Reshaping a nanobody against a Streptomyces STAS domain protein

One leucine stands out at this site. It lies in a long loop near the end of the target, a STAS domain-containing protein from Streptomyces, and the starting nanobody surrounds it with both framework residues and binding loops, the CDRs.

Target sequence: MNIVTVIDGTSAHITPYGDIDFDTLPPLRAAADALPAHVTALVWDLNHTAFMDTAGLHLLFAPRPPGGPNRRTTVTGLCSQPLRLLFLAADLHPAVFDLTRLFPDTPPTGLQQTAPEGP

Starting nanobody: QVQLQESGGGLVQAGGSLRLSCAASGRTFFPLEGGWFRQAPGKEREFVAAIDWTRGSTNYADSVKGRFTISRDNAKNTVYLQMNSLKPEDTAVYYCAADVIDSYARREIYWGQGTQVTVSS

The two are predicted to dock like this:
């Protein structure tokens, strides 16, 4: 599996090329684990991933290792099948697969704190 | 693309009740929070109520606490606002809002077109 990592300041983008499954999960975890400690934001760019199984859920929702850096993990470029898997997982087990922090926020948290924009 | 459609607005006497509904439709999406805002003539749009989609926790503006109740039906992608003990100052256009993850994998806030509520003395 081809994996491209780009680091810009405290942000890293990891782009896998191919499917995410249990065969490809170990090298993807290794790519994330190899990031320098000063990286506080990890973005998975899944624009070249047409398919993922539950290994993708393990990748995106992995708990922070003890003593590891505090990183925010987000995802971009989801194709339709990976997106539907995420929606199914969040519907079935919302406490485990919490989508609220996985995607980049456009507004502040919560509707009450949203600026009054609309029609 | 997600579309929100309000219904249930109308004219009611002070002390009366109305129930607003907001149905979400469109391409595949995942709702995170649903809510209601209102705008009276000559005033800024203000927050009324919100409900967390998965946990069901609610939040209300002080002006409506104890009179309004927000609820949702996850299977129908629908949010409701039960408005009791209505007052003339509740007269406004009521807008549904939804904080969702859309079919383009973006977290966005979508708005309805609004429904008029008029409370007469």
């Amino acid at each position: 599996m081809n994996i491209v990592t780009v680091i810009d300041g405290t942000s890293a983008h990891i782009t896998p090329y191919g499917d995410i499954d249990f065969d490809t999960l170990p090298p993807l975890r290794a790519a994330a684990d190899a990031l320098p400690a000063h990286v506080t934001a990890l973005v998975w760019d899944l624009n070249h991933t047409a398919f993922m199984d539950t290994a993708g859920l393990h990748l995106l929702f992995a708990p922070r290792p003890p003593g590891g850096p505090n990183r925010r993990t987000t995802v971009t470029g989801l194709c339709s099948q990976p997106l539907r898997l995420l929606f199914l997982a969040a519907d079935l087990h919302p406490a485990v697969f919490d989508l609220t922090r996985l995607f980049p926020d456009t507004p502040p948290t919560g509707l009450q704190q949203t600026a009054p924009e609309g029609p | 693309q997600v579309q929100l459609q309000e219904s249930g607005g109308g004219l009611v006497q002070a002390g009366g009740s109305l129930r607003l509904s907001c149905a979400a439709s469109g391409r595949t999406f995942f709702p995170l929070e649903g809510g209601w805002f209102r705008q009276a003539p000559g005033k800024e749009r203000e927050f009324v109520a919100a409900i967390d989609w998965t946990r069901g926790s609610t939040n209300y503006a002080d002006s409506v606490k104890g009179r309004f109740t927000i609820s949702r039906d996850n299977a129908k992608n629908t949010v409701y606002l039960q408005m009791n003990s209505l007052k003339p100052e509740d007269t406004a256009v009521y807008y549904c809002a939804a904080d969702v993850i859309d079919s383009y994998a973006r977290r966005e806030i979508y708005w309805g077109q609004g429904t008029q509520v008029t409370v007469s003395s």

Every structure and effect described here comes from computation, not measurement. Numbering runs sequentially along each chain and follows no antibody scheme.

That leucine is the target's Leu111, initially contacted by the binder's Glu33, Phe37, Phe47, Ala97, Asp99 and Ile109. Elsewhere, binder Phe30 and Ile101 rest on the target's helical residues Phe87 and Leu99, while binder Leu32 and Arg107 reach its Thr100. All substitutions are in the binder, and each variant is compared with the reference, the best design so far.

What happens when the starting design takes F30Y and E33F in CDR1, with D52N and T54R in CDR2?

Result: predicted affinity is higher, and this variant becomes the reference. In a shifted pose, Tyr30 keeps its ring on target Phe87 and Leu99 and adds a hydrogen bond to the Ala90 backbone. Phe33 gives up the glutamate's hydrogen bond to target Leu111 but lies across Thr100, Leu111, Gln112 and Thr114. Asn52 reaches target Thr114, and Arg54 trades contact with Pro94 for a salt bridge to Asp91. Any of these could contribute.

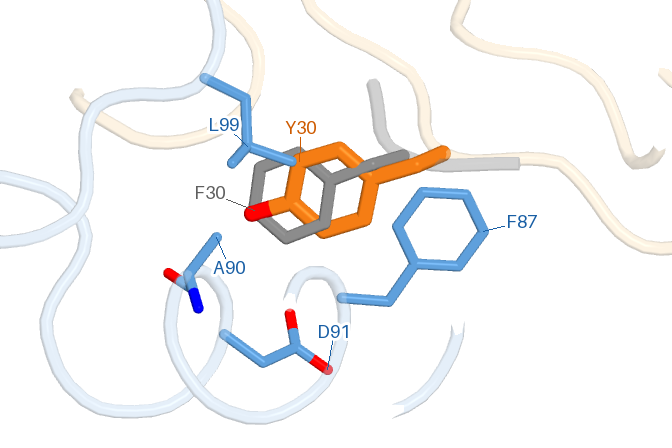
F30Y beside target Phe87, Ala90, Asp91 and Leu99, with the old side chain gray, the new one orange and target residues blue. Each close-up shows one of several predicted models, with close polar atoms joined by dashes; the description keeps to bonds found in a majority of the models.

How does the new reference respond to Y30F, F33E, N52E and R55Y?

Result: the variant ranks lower. Restoring Phe30 removes the hydrogen bond to target Ala90, and Glu33 contacts only Leu111. Glu52 loses target Thr114, while Tyr55 cannot keep the arginine's salt bridges to Asp98 and Glu117. The pose also moves, so the loss cannot be assigned to one substitution.

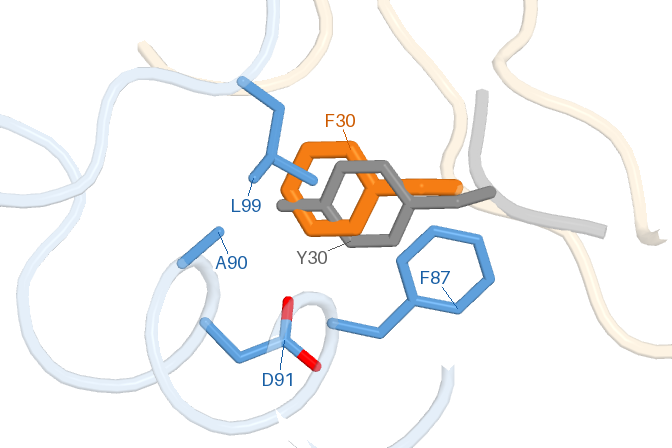
Y30F with target Phe87, Ala90, Asp91 and Leu99.

What does L32F, in CDR1, do alone?

Result: it is predicted to weaken binding greatly. Leu32 rests against target Thr100, and with phenylalanine there the binder has no reliable placement. The larger, rigid ring may fit poorly against this helix.

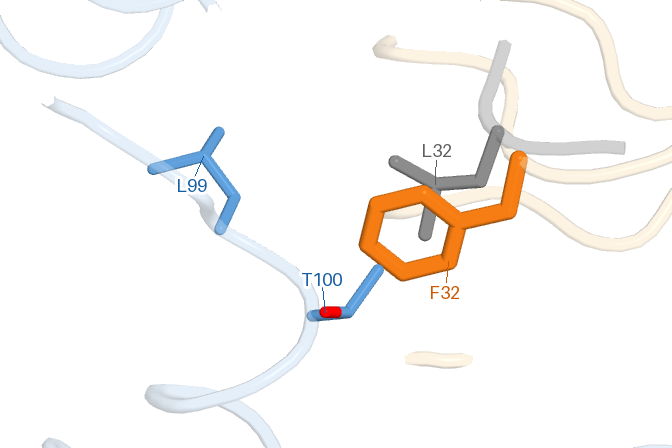
L32F beside target Leu99 and Thr100.

What about G34L, A50F, R55V and A97F, spread over all three CDRs?

Result: predicted affinity is lower. Binder Ala50 and Ala97 lie against target Leu111 in the reference, and Gly34 grazes it. None of their larger replacements holds a steady contact, and Val55 loses the salt bridges. As the pose shifts, binder Phe33 leaves target Leu111, Gln112 and Thr114. The added bulk plausibly fills space that the target loop needs.

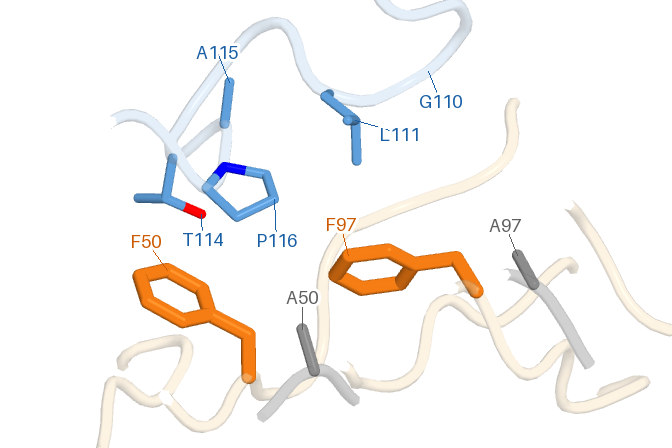
A50F and A97F near target Gly110, Leu111 and Thr114.

How do F33V, N52Y, R55H and N59P fare together?

Result: this variant ranks far lower. In the reference, binder Phe33, Asn52 and Asn59 all touch target Thr114, and Asn59, in CDR2, hydrogen bonds to the Gln113 backbone. Proline cannot donate that bond and may distort the binder's own backbone, but the modelled complex is too uncertain to identify a cause.

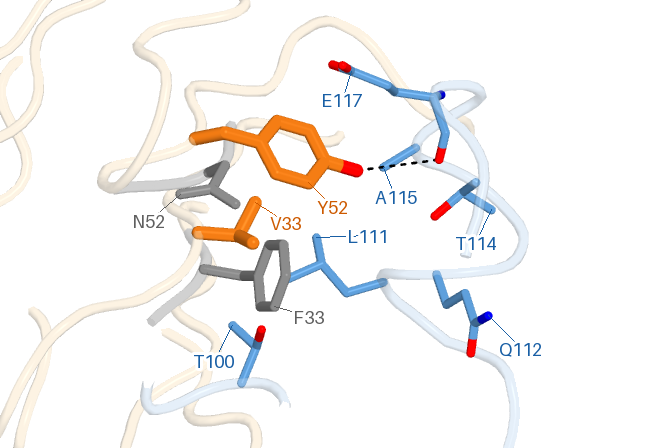
F33V and N52Y with target Thr100, Leu111, Gln112 and Thr114.

What follows from R107Y in CDR3?

Result: predicted affinity is much lower. Arg107 lies against target Phe103 and hydrogen bonds to the backbones of Thr100 and Phe103. The tyrosine variant has no dependable pose. A ring can offer packing, but probably cannot replace a guanidinium group donating hydrogen bonds in several directions.

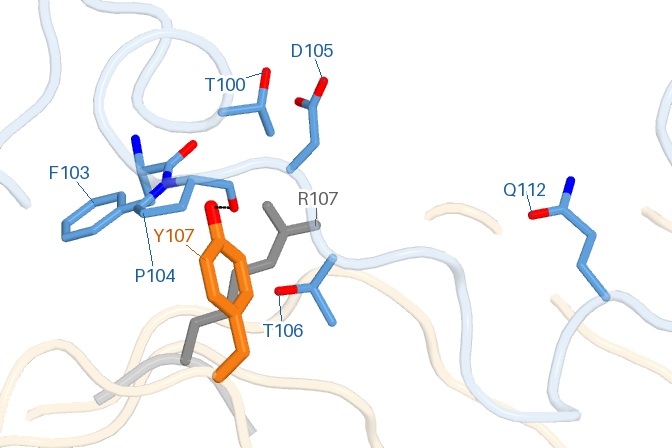
R107Y among target Thr100, Phe103 and Asp105.

What if G34D puts a charge in CDR1?

Result: the substitution is predicted to weaken binding. Like glycine, Asp34 only brushes target Leu111, and the differences appear elsewhere. Binder Asp99 loses its hydrogen bond to target Gln112, and binder Phe37 and Ile109 leave Thr109, with Ile109 moving to target Pro108. The aspartate may disturb the seating of the loop indirectly.

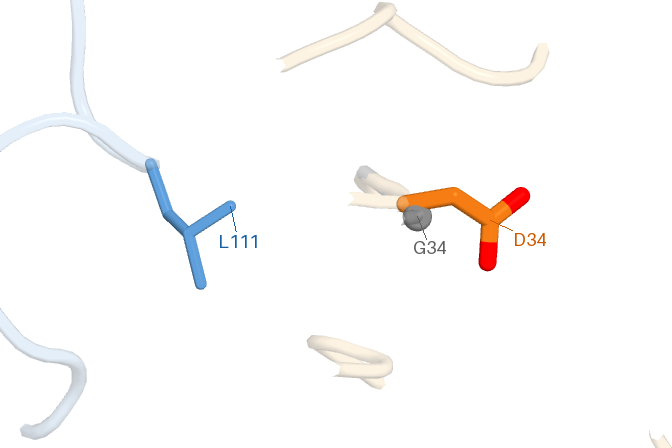
G34D beside target Leu111.

Where do Y30W, R54S, D99Y and R107Q leave the design?

Result: it ranks far below the reference. No trustworthy pose emerges. Each replaced residue makes a polar link in the reference: Tyr30 to target Ala90, Arg54 to Asp91, Asp99 to Gln112, and Arg107 to Thr100 and Phe103. Changing them together hides which matters most.

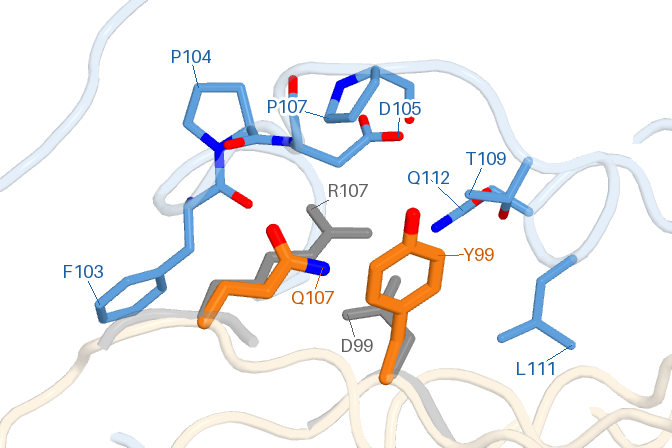
R107Q and D99Y, laid onto the reference pose, near target Phe103, Asp105, Leu111 and Gln112.

What comes of F33R and N52R, with S103D and Y104N in CDR3?

Result: predicted affinity is lower. Arg52 gains a salt bridge to target Asp98, contact with Ala115 and a hydrogen bond to the Pro116 backbone. However, Arg33 keeps only target Leu111, binder Ala50 moves from Leu111 to Thr114, and binder Ser57 loses its hydrogen bond to Thr114. The CDR3 pair stays peripheral. The new polar contacts apparently do not offset the losses along the loop.

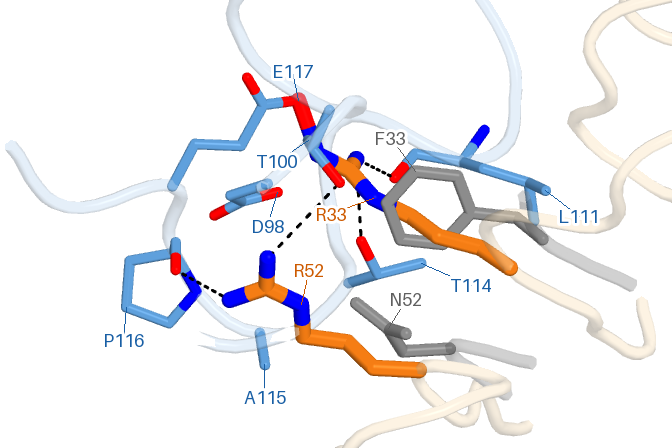
F33R and N52R with target Asp98, Leu111, Ala115 and Pro116.

What does one added methyl group do, as in G35A at the end of CDR1?

Result: the variant ranks lower. Ala35 makes fuller contact with target Leu111 than glycine does, yet binder Phe33 loses Gln112, Phe37 loses Thr109, and Ser57 loses its bond to Thr114. Even a methyl may nudge the leucine enough to loosen the surrounding loop.

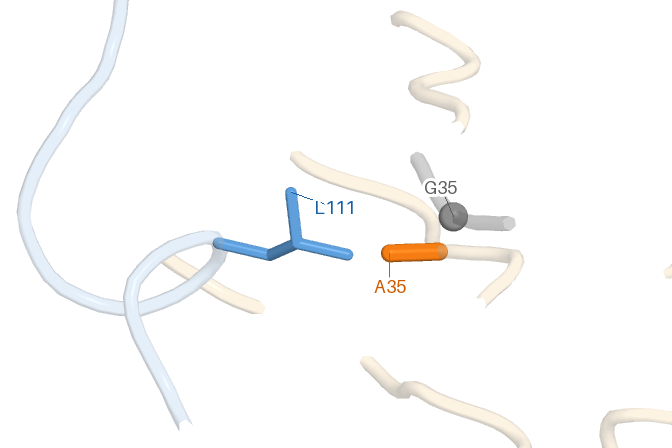
G35A next to target Leu111.

How about F33N, N52D, R55S and Y104N?

Result: predicted affinity is about the same, and the reference stays. Asn33 touches only target Leu111, and the other new residues make no lasting contact. The pose shifts, losing some contacts but bringing binder Phe37 to Thr114, Phe47 to Gln112 and Asp99 to Leu111. This repacking may compensate, which suggests that a ring at position 33 is not indispensable.

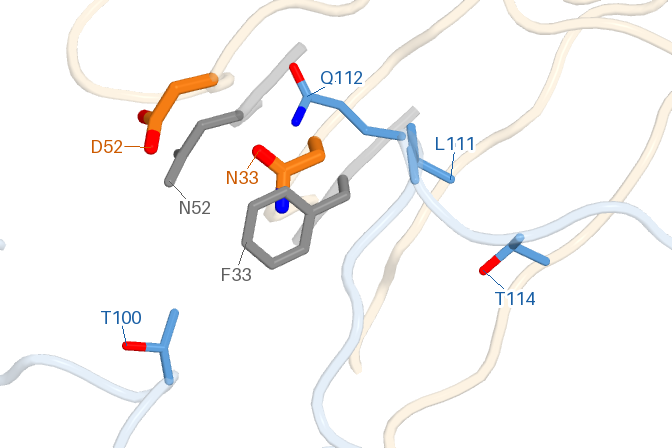
F33N and N52D near target Thr100, Leu111, Gln112 and Thr114.

What is the effect of S103A alone?

Result: the ranking is essentially unchanged, and the substitution is not kept. Serine and alanine both merely skim target Leu83, so the hydroxyl seems to contribute little. Binder Ser57 loses contact with target Ala115 at no evident cost.

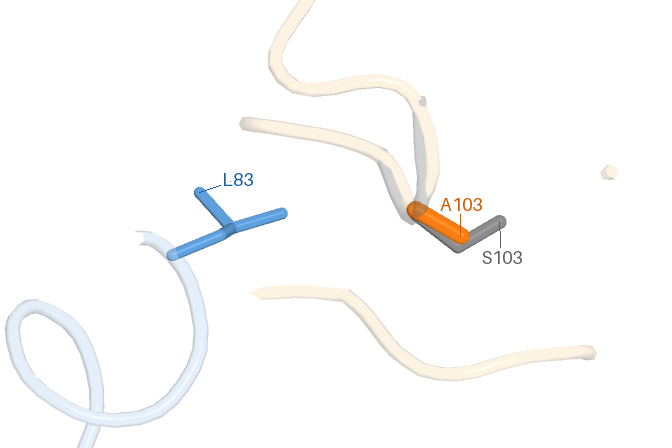
S103A beside target Leu83.

What if CDR3 takes A98F, D99H, S103M and I109S?

Result: together they are predicted to weaken binding sharply, and the binder cannot be placed with confidence. In the reference, Ala98 grazes target Leu111, Asp99 hydrogen bonds to Gln112, and Ile109 leans on Thr109. Crowding the leucine and losing the neighboring contacts are both possible explanations.

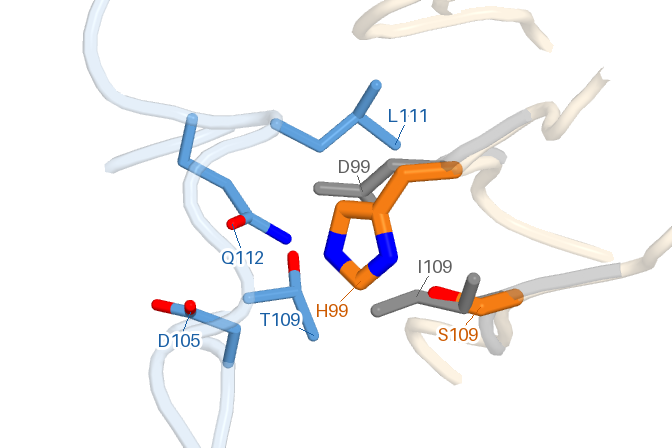
I109S and D99H, laid onto the reference pose, with target Asp105, Thr109, Leu111 and Gln112.

How does A50L in CDR2 compare?

Result: it ranks far lower. Leu50 still touches target Leu111, and binder Ile109 now does too, but the pose shifts and binder Phe33 loses Leu111, Gln112 and Thr114. As with the variant containing A50F, a larger side chain here appears to displace the target loop.

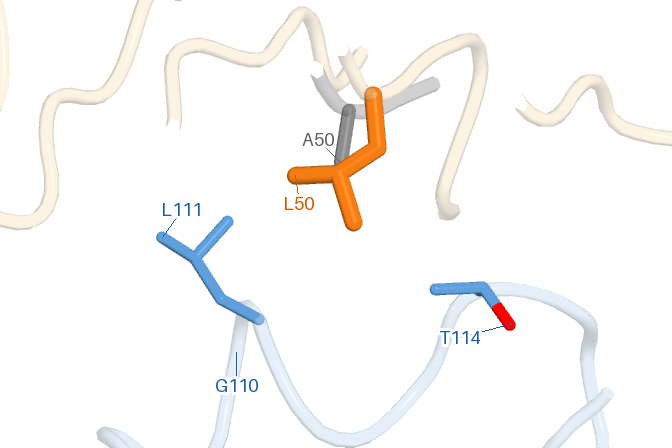
A50L with target Gly110, Leu111 and Thr114.

What does R107Q do by itself?

Result: predicted affinity is far lower, with no reliable pose. Glutamine can donate hydrogen bonds, but it is shorter than arginine and neutral. Taken with R107Y, this suggests that reach and positive charge matter at the backbone of target Thr100 and Phe103.

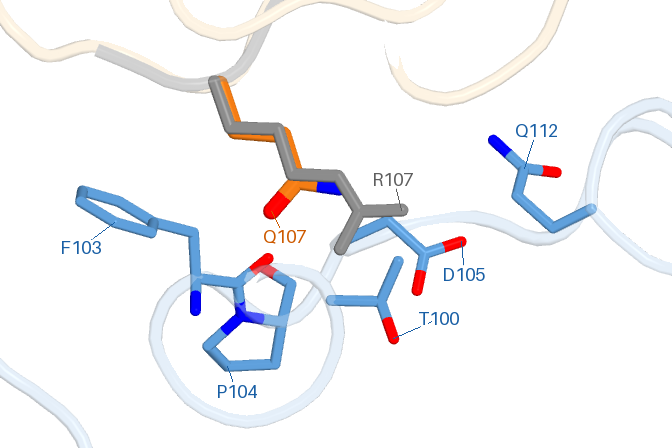
R107Q, laid onto the reference pose, near target Thr100, Phe103 and Asp105.

And what of L32T?

Result: it is predicted to weaken binding greatly, leaving the complex uncertain. Threonine is shorter and more polar than leucine and may not reproduce its contact with target Thr100. Since phenylalanine also fares badly, the position seems sensitive to shape as well as size.

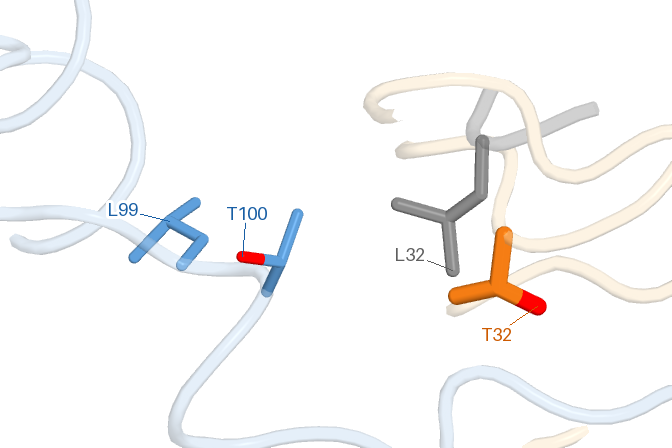
L32T beside target Leu99 and Thr100.

What happens with R55H alone?

Result: it is predicted to strengthen binding, and this variant becomes the reference. The salt bridges to target Asp98 and Glu117 disappear, His55 makes no steady contact, and binder Phe33 loses Thr114. These contacts do not explain the gain, though they show that a modelled salt bridge need not be an asset.

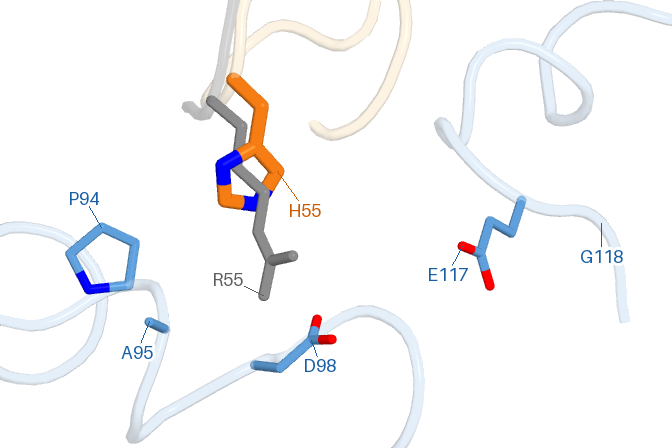
R55H near target Pro94, Ala95, Asp98 and Glu117.

With His55 in place, what do F33S, N52K, A105I and R107F do?

Result: the variant ranks far lower and has no dependable pose. In this reference, Phe33 and Asn52 engage the target loop, Ala105 touches target Leu78 and Leu83, and Arg107 bonds to the Thr100 backbone and pairs with Asp105. Losing the arginine could suffice, given its single substitutions, so the other changes cannot be judged.

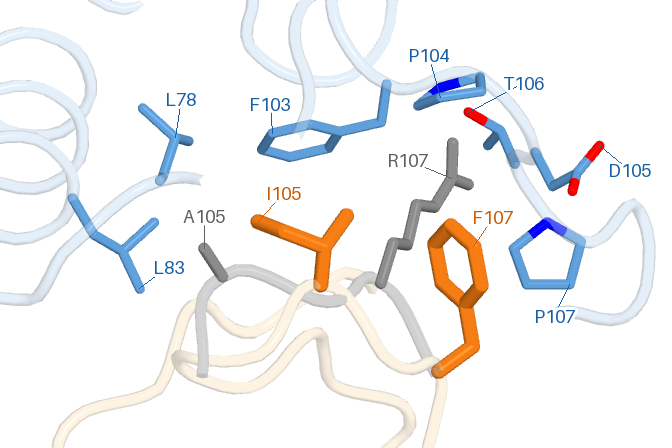
R107F and A105I with target Leu78, Leu83, Phe103 and Asp105.

How do Y30V, L32K, R54F and S103A compare?

Result: predicted affinity is much lower, and the binder's placement is unresolved. The substitutions remove a ring from target Phe87, put a charge where Leu32 meets Leu99 and Thr100, and take away the partner of target Asp91. Leu32 is a likely contributor given its earlier sensitivity, but it is not isolated here.

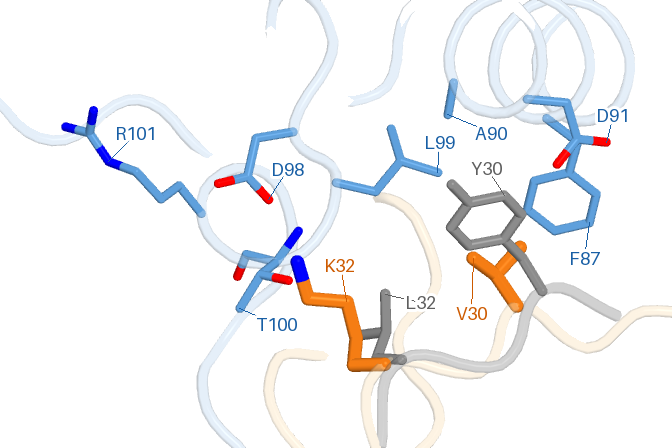
Y30V and L32K, laid onto the reference pose, near target Phe87, Ala90, Leu99 and Thr100.

The best design overall carries F30Y, E33F, D52N, T54R and R55H. It ranks far higher than the start, and its predicted interface is moderately confident.

Final nanobody: QVQLQESGGGLVQAGGSLRLSCAASGRTFYPLFGGWFRQAPGKEREFVAAINWRHGSTNYADSVKGRFTISRDNAKNTVYLQMNSLKPEDTAVYYCAADVIDSYARREIYWGQGTQVTVSS

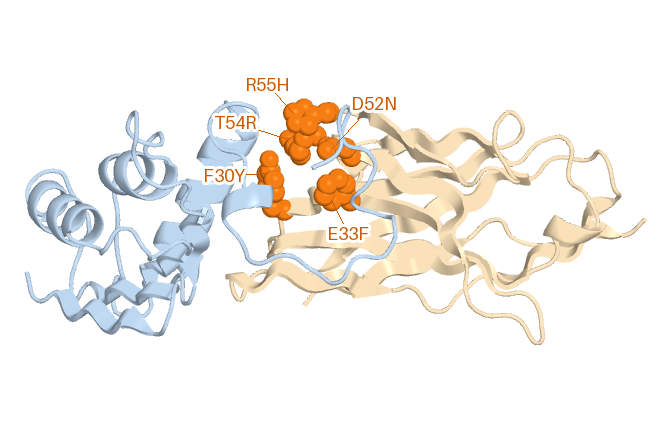
The final complex, with the target pale blue, the binder pale orange and side chains that differ from the start as orange spheres.

What, then, does this target want? Around its Leu111, the predictions favor room: small binder residues at Gly34, Gly35, Ala50 and probably Ala97, bordered by Phe37 and Phe33, although asparagine at 33 is tolerated in one combination. At target Thr100, they favor leucine at binder position 32 and arginine at 107, the latter reaching backbone oxygens and Asp105. Single substitutions strongly support both choices.

The target's Phe87 and Leu99 take hydrophobic cover from binder Tyr30 and Ile101, with Arg54 pairing with nearby Asp91, though none of these is tested alone. Binder position 55 ranks higher with histidine than arginine, and 103 accepts serine or alanine. The predictions argue against adding bulk around target Leu111, replacing binder Leu32 or Arg107, and accepting a new contact at the expense of the target loop's fit.